Interviewer: The target is a bacterial glycosyl transferase, or possibly one domain of it, and the binder is an antibody Fv.

Target: MKVKKYYRTQREVAAVINEIVDEYWVDNLTDEELEENIIMIYKNNQRKIIKNDDFTTILKQQCGKNRLTVVANIITN

Starting design: VH: QVQLVQSGAEVKKPGASVKVSCKASGYTFTDYRMHWVRQAPGQGLEWMGYIRPDKGTTKYNEKFKGKATMTSDTSASTAYMELSSLRSDDTAVYYCAREYRRGGPGLDYWGQGTTVTVSS VL: DIVMTQSPSTLSASVGDRVTITCKASQSIGNMLAWYQQKPGKAPKLLISDATTLQSGVPSRFSGSGSGTEFTLTISSLQPDDFATYFCQQRFFNSYTFGQGTKLEIK

Predicted starting complex, target first:
């Protein structure tokens, strides 16, 4: 799995978030690797992830509630 | 058909060690994590950790790091949990339980439990 | 750490009653919650996964609901076989915390 800092579209950001969280749930990533990757993606792609203090519509549709709950917990502390 | 059979009851003195086994049958052992859960007399369930048999990797509840060691033998379809430096408050029933590796319904099959009694 | 709090700790009910047991998480866990039944001297049995999914062989009088931080287990018409202790369990962040349990007793 290759994780970039920047992605062109919201669908690409959603896809990499899904891959990171799914790989974590099957024990291919540590707690620390999960957190580091999600924070890096969030910091470099904020407007694709957050709009009006909520996840963008594309992320809600593509990631699903469980994965975005993981992201929310990490990015809000 | 799916079955988890644990080793028999153990009586130990403080400071000793114990190794509990959990032999699996009726499914592909390496497709499932094996969890260990303890239940002290009259108490609730407490998650201790799991082993991933396909890679030999483990995740422990922080409370049991240094106390419990989880291993497996994939050729024998058997998981093990060793408890070290036993104390009287380690007296409990210890269960093994499986979980599908790719995110499953939960702990769907459990062993019968192994009673470990620690007394002087 | 995610703390799971069940209520009530003990519930007295009669055969035929509708009962609900509540489980509250200290933070959102999505739908990543399971319910177990345990009878004295026996291993727990998985009833419900992912908050609402009834396991094979579990009677349809059992149902689960909720998401986020509050979850319920409902038994629509209590049977003699249902008197047991019930545990919720979360598995958010590959962490597996049980609630303290709810003992369902005959009235």
């Amino acid at each position: 799995m290759k994780v970039k800092k920047y992605y062109r579209t919201q669908r690409e950001v959603a896809a990499v978030i899904n891959e990171i969280v799914d790989e974590y749930w099957v024990d291919n990533l540590t707690d620390e690797e999960l957190e580091e990757n999600i924070i890096m993606i969030y910091k470099n792609n904020q407007r694709k992830i957050i709009k009006n203090d909520d996840f963008t519509t594309i992320l809600k549709q593509q990631c699903g509630k469980n994965r975005l709950t993981v992201v929310a917990n990490i990015i809000t502390n | 058909q799916v079955q988890l059979v644990q080793s028999g009851a153990e009586v130990k003195k403080p400071g000793a060690s114990v190794k509990v086994s959990c032999k699996a049958s009726g499914y592909t052992f390496t497709d499932y994590r094996m969890h260990w859960v303890r239940q002290a007399p009259g108490q609730g369930l407490e998650w201790m950790g799991y082993i991933r048999p396909d890679k030999g990797t483990t995740k422990y509840n922080e409370k049991f790091k240094g106390k419990a060691t989880m291993t497996s033998d994939t050729s024998a379809s058997t998981a093990y949990m060793e408890l070290s430096s036993l104390r009287s408050d380690d007296t409990a029933v210890y269960y093994c339980a499986r979980e599908y590796r790719r995110g499953g319904p939960g702990l769907d099959y459990w062993g019968q439990g192994t009673t470990v009694t620690v007394s002087s | 750490d995610i703390v799971m709090t069940q209520s009530p700790s003990t519930l007295s009910a009669s055969v035929g009653d509708r009962v609900t047991i509540t489980c509250k998480a200290s933070q959102s866990i999505g739908n990543m919650l399971a319910w177990y039944q345990q009878k004295p001297g026996k291993a727990p049995k998985l009833l419900i996964s992912d908050a609402t999914t009834l396991q094979s062989g579990v009677p349809s009088r059992f149902s689960g609901s909720g998401s986020g931080t509050e979850f319920t287990l409902t038994i629509s018409s209590l049977q003699p076989d249902d008197f047991a202790t019930y545990f919720c369990q979360q598995r958010f962040f590959n962490s597996y915390t049980f609630g303290q349990g709810t003992k369902l007793e005959i009235k």

Where is the site?

Designer: It spans target Tyr24 to Asp31, including a loop at Asp27 and Asn28, and a helical face bearing Asn66, Thr69, Val70 and Asn73. Every structure and binding change here is computed, with none measured. HC and LC mark the antibody's heavy and light chains, each numbered sequentially.

Interviewer: The first round is LC p.Asn94Leu, in CDR-L3. What happens?

Designer: The predicted effect is negative. LC Asn94 hydrogen-bonds to target Asp27 and the Tyr24 backbone, which leucine's side chain cannot do, though the variant's placement is uncertain. The starting design remains the baseline, meaning the best so far, on which each round builds.

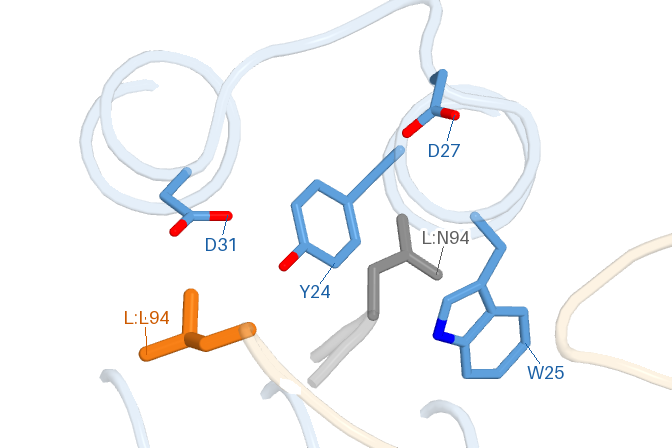
LC p.Asn94Leu overlaid on the earlier pose, with the old side chain gray, the new orange, and target Tyr24, Trp25, Asp27 and Asp31 blue. Here and below, any dashes link polar atoms that lie close in one sampled model; the text follows the consensus of the predictions, so the two can differ.

Interviewer: And LC p.Phe92Arg, in the same loop?

Designer: Strongly negative in the prediction. The phenylalanine rests against target Thr69, Val70 and Asn73. No reliable arrangement emerges with arginine, whose charge probably suits this partly nonpolar patch poorly.

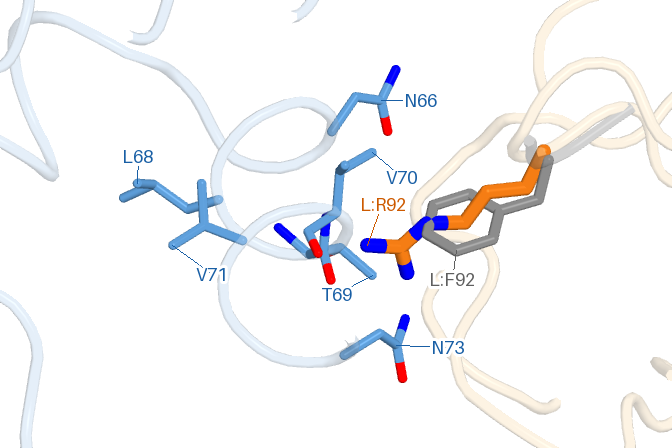
LC p.Phe92Arg overlaid on the earlier pose, near target Thr69, Val70 and Asn73.

Interviewer: What about HC p.Tyr50Leu + LC p.Ser28Arg, in CDR-H2 and CDR-L1?

Designer: Together they have a large negative predicted effect. HC Tyr50 lies against target Asp27 and hydrogen-bonds to it, while LC Ser28 grazes target Thr69 and Asn73. The new geometry is uncertain, and neither mutation can be blamed alone.

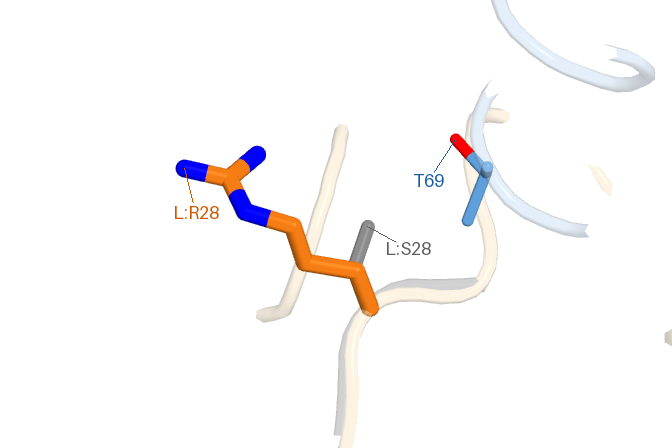
LC p.Ser28Arg overlaid on the earlier pose, beside target Thr69.

Interviewer: How does LC p.Phe93Gly fare?

Designer: The prediction is negative. This CDR-L3 ring nestles among target Tyr24, Leu34, Val70, Asn73 and Ile74. Glycine keeps no consistent contact, so lost hydrophobic packing is a likely cause.

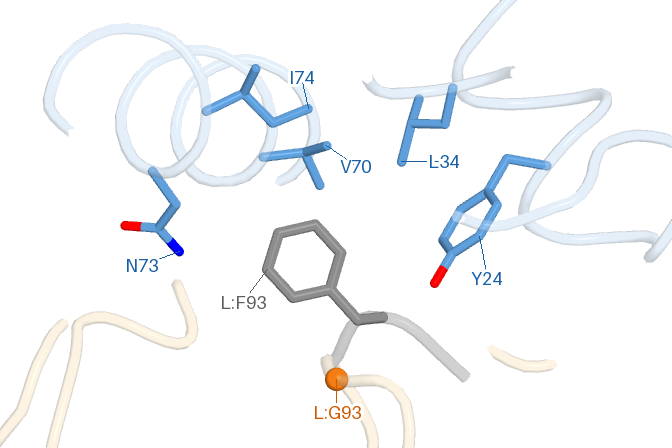
LC p.Phe93Gly with target Tyr24, Leu34, Val70, Asn73 and Ile74.

Interviewer: And LC p.Asn94Arg + LC p.Ser95Arg?

Designer: The predicted effect is positive, and both enter the baseline. LC Arg94 stays against target Tyr24 but gives up the Asp27 hydrogen bond. LC position 95, previously unengaged, forms a salt bridge with target Asp31. That may outweigh the losses, which include HC Lys55's bond to target Asn28, but this round cannot separate the mutations.

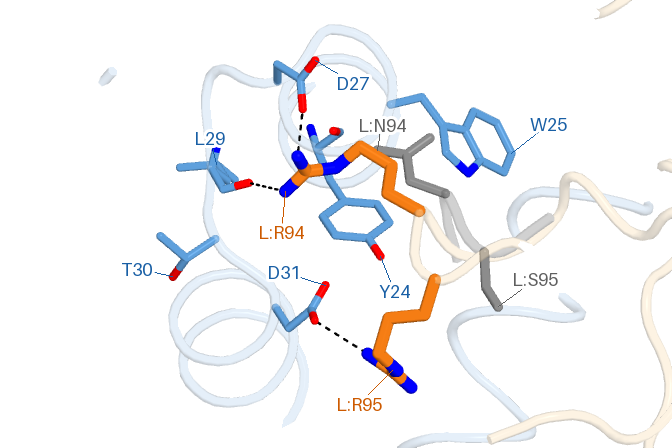
LC p.Asn94Arg + LC p.Ser95Arg with target Tyr24, Asp27 and Asp31.

Interviewer: What does LC p.Arg94Leu do?

Designer: It has a positive predicted effect and is kept. Leucine retains the backbone hydrogen bond and packing with target Tyr24 and adds packing against Asp27, although HC Arg102 leaves target Val26. This design differs from the first round's variant only by LC Arg95, so that arginine appears valuable alongside leucine.

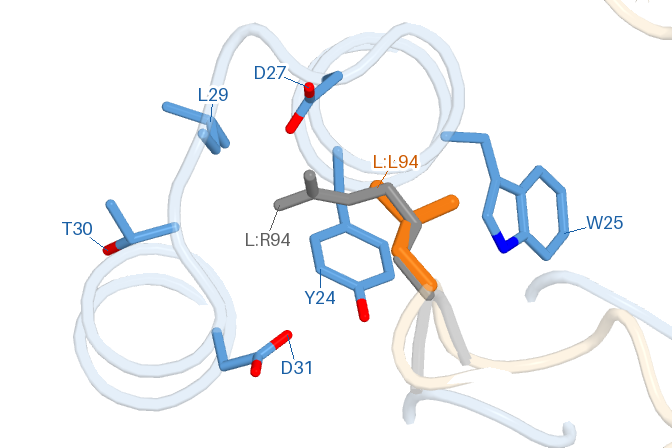
LC p.Arg94Leu with target Tyr24, Asp27 and Asp31.

Interviewer: What about LC p.Phe93Leu?

Designer: Its predicted effect is positive too, so it joins the baseline. Both side chains lean on target Tyr24, and the contacts don't explain the gain.

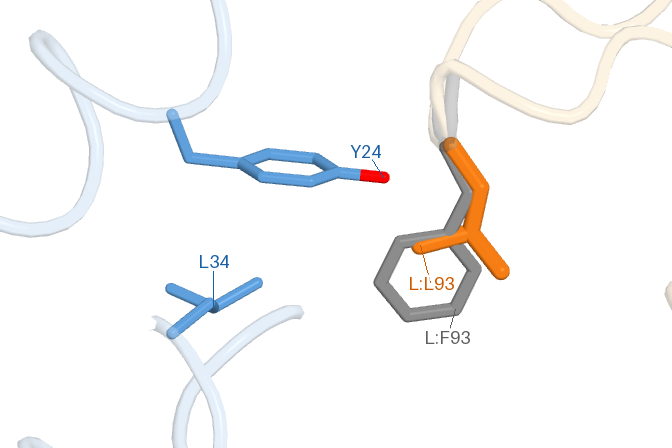
LC p.Phe93Leu with target Tyr24 and Leu34.

Interviewer: And LC p.Asn31His, in CDR-L1?

Designer: The prediction turns sharply negative. The backbone hydrogen bond to target Asn66 survives, but the side-chain one disappears. Asparagine's small amide probably offers a geometry that histidine's ring cannot match.

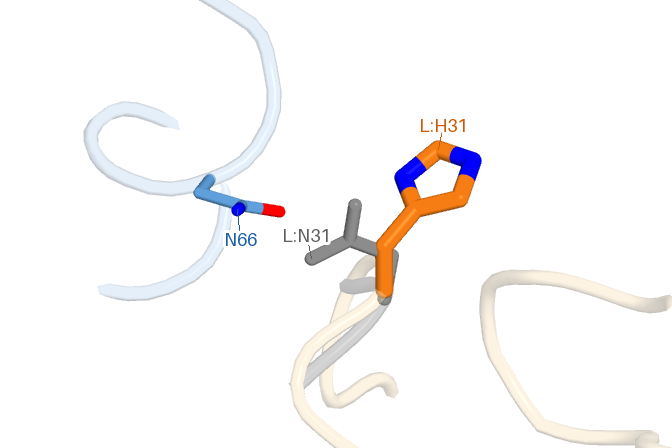
LC p.Asn31His with target Asn66.

Interviewer: How does LC p.Ser28Thr fare?

Designer: Its predicted effect is strongly negative. Threonine keeps the backbone hydrogen bond to target Asn73 and adds packing against Thr69, so the contacts leave this loss unexplained.

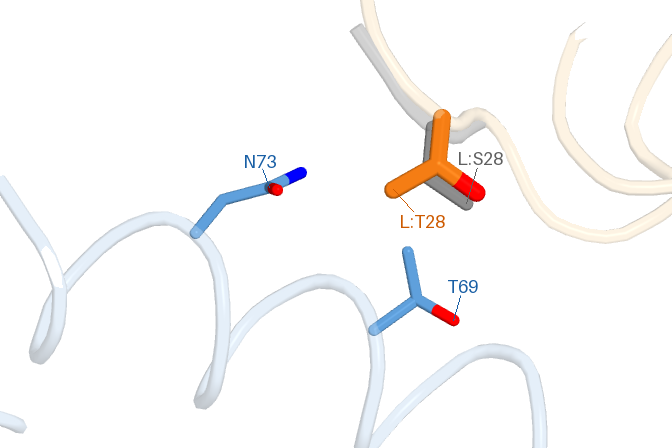
LC p.Ser28Thr with target Thr69 and Asn73.

Interviewer: What happens with LC p.Leu94Phe?

Designer: A large negative effect is predicted. Leucine fits against target Tyr24 and Asp27, whereas the variant cannot be placed reliably. The rigid ring may be too broad for that space.

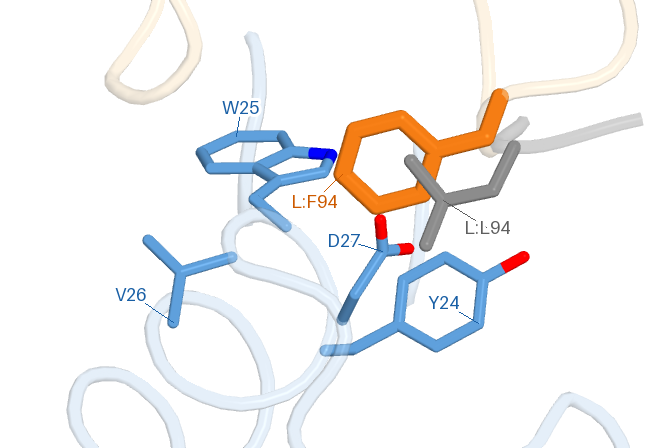
LC p.Leu94Phe with target Tyr24, Trp25, Val26 and Asp27.

Interviewer: And LC p.Phe92Trp?

Designer: Again the prediction is strongly negative. LC Phe92 covers target Thr69 and Val70 while its backbone bonds to target Trp25. Tryptophan, like arginine, leaves the complex uncertain, suggesting that size and shape matter alongside hydrophobicity.

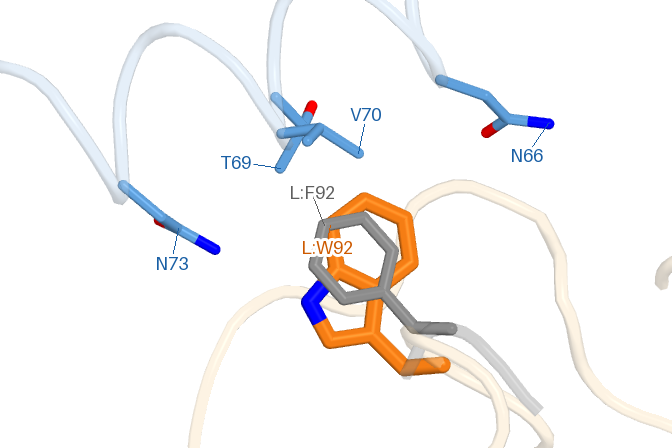
LC p.Phe92Trp with target Asn66, Thr69, Val70 and Asn73.

Interviewer: What about LC p.Met32Tyr, in CDR-L1?

Designer: The predicted effect is heavily negative. Methionine settles against target Trp25 and Asn66, which tyrosine only brushes. Hydrogen bonds from HC Arg33, HC Arg52 and the LC Asn31 backbone also vanish, despite a new salt bridge from HC Arg52 to target Asp27. The stiffer ring may shift the interface.

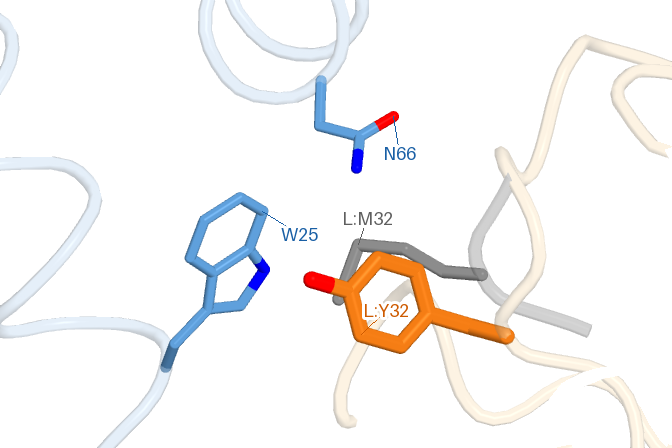
LC p.Met32Tyr with target Trp25 and Asn66.

Interviewer: What does LC p.Leu93Val do?

Designer: It comes out strongly negative in the prediction. Valine scarcely reaches target Tyr24, and new packing elsewhere doesn't compensate. As with glycine, the residue seems too short.

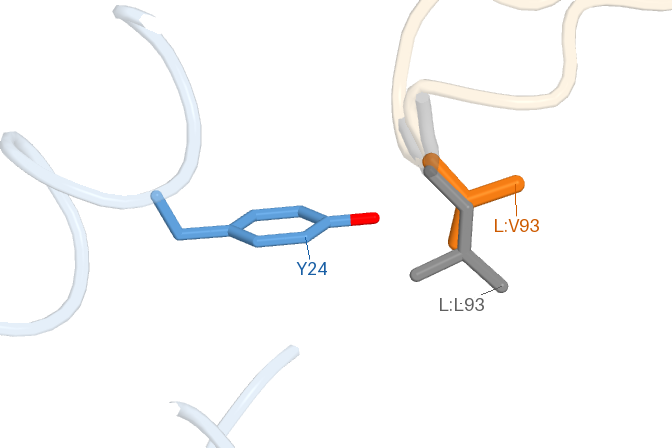
LC p.Leu93Val with target Tyr24.

Interviewer: And HC p.Arg33Asn + LC p.Asn31Lys?

Designer: The pair's predicted effect is negative by a wide margin. HC Arg33, in CDR-H1, hydrogen-bonds to the target's Trp25 backbone, and LC Asn31 to target Asn66. Both links may suffer, but there is no dependable structure, and each mutation's share is unknown.

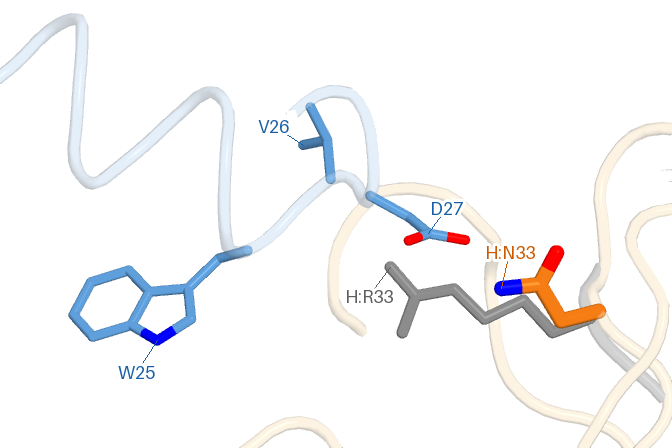
HC p.Arg33Asn overlaid on the earlier pose, near target Trp25, Val26 and Asp27.

Interviewer: How does LC p.Leu94Asn fare?

Designer: Restoring asparagine has a negative predicted effect. It bonds to the target's Tyr24 and Trp25 backbone and touches Trp25, but loses leucine's packing against Tyr24 and Asp27. The first round's preference is reversed, presumably because LC positions 93 and 95 now differ.

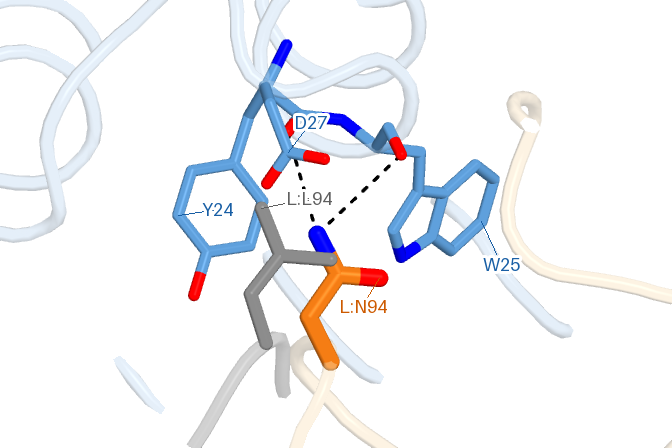
LC p.Leu94Asn with target Tyr24, Trp25 and Asp27.

Interviewer: What about LC p.Gly30Lys, in CDR-L1?

Designer: A strongly negative effect is predicted. Glycine skims target Asn66 and Thr69. Lysine may lack room or strain the loop, though its placement is uncertain.

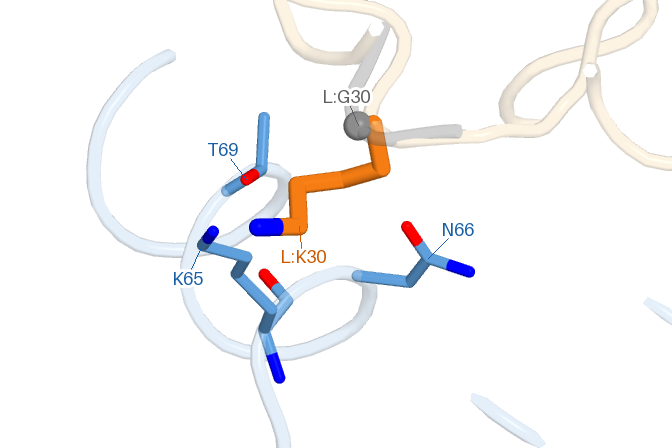
LC p.Gly30Lys overlaid on the earlier pose, near target Lys65, Asn66 and Thr69.

Interviewer: And HC p.Arg33His?

Designer: The predicted effect is steeply negative. Histidine makes no lasting contact, probably lacking arginine's reach to the target's Trp25 backbone. HC Arg52 also loses its bond to target Asn28 while gaining a salt bridge to Asp27.

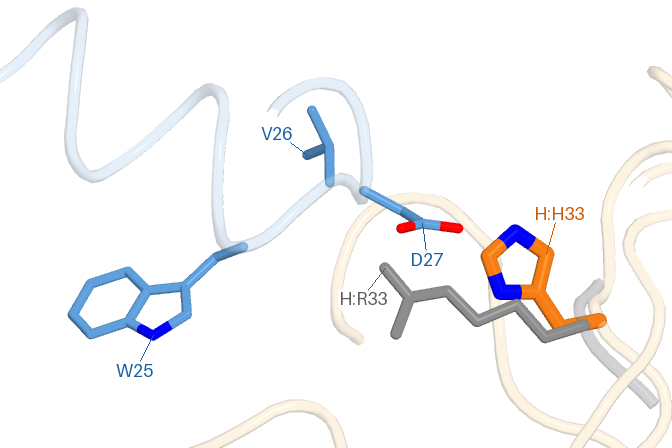
HC p.Arg33His with target Trp25, Val26 and Asp27.

Interviewer: Which design is best overall?

Designer: The one carrying LC p.Phe93Leu + LC p.Asn94Leu + LC p.Ser95Arg. Its predicted binding is far better than the start's, and its interface is modelled with confidence.

Final design: VH: QVQLVQSGAEVKKPGASVKVSCKASGYTFTDYRMHWVRQAPGQGLEWMGYIRPDKGTTKYNEKFKGKATMTSDTSASTAYMELSSLRSDDTAVYYCAREYRRGGPGLDYWGQGTTVTVSS VL: DIVMTQSPSTLSASVGDRVTITCKASQSIGNMLAWYQQKPGKAPKLLISDATTLQSGVPSRFSGSGSGTEFTLTISSLQPDDFATYFCQQRFLLRYTFGQGTKLEIK

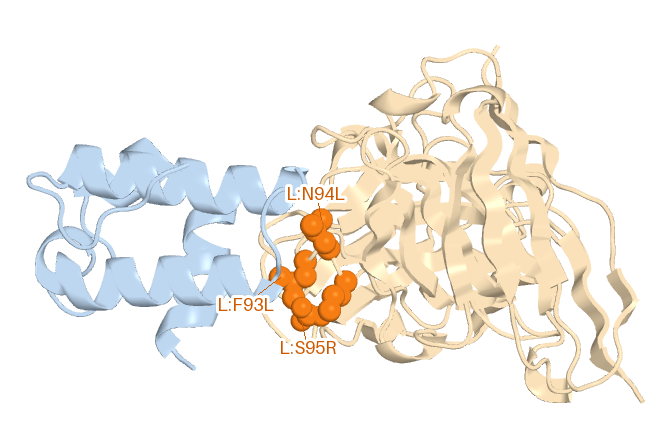
The final complex, with the target pale blue, the binder pale orange and the changed side chains as orange spheres.

Interviewer: What does this target want from a binder?

Designer: The predictions favor a closely fitted, nonpolar CDR-L3 stretch followed by a positive charge: LC Phe92 on target Thr69 and Val70, LC Leu93 and Leu94 on target Tyr24, and LC Arg95 paired with target Asp31. Leucine beats asparagine at LC position 94 only with the changed neighbors.

In CDR-L1, they favor small LC Ser28 and Gly30, the LC Asn31 amide for target Asn66, and flexible LC Met32 against target Trp25. The best model also keeps polar partners for the target's Trp25 to Asp31 stretch: HC Arg33, Tyr50, Arg52 and Lys59, of which only Arg33 is tested alone.

They disfavor shortening HC Arg33, going smaller than leucine at LC position 93, putting arginine or tryptophan at LC position 92, enlarging those CDR-L1 residues, and placing phenylalanine at LC position 94.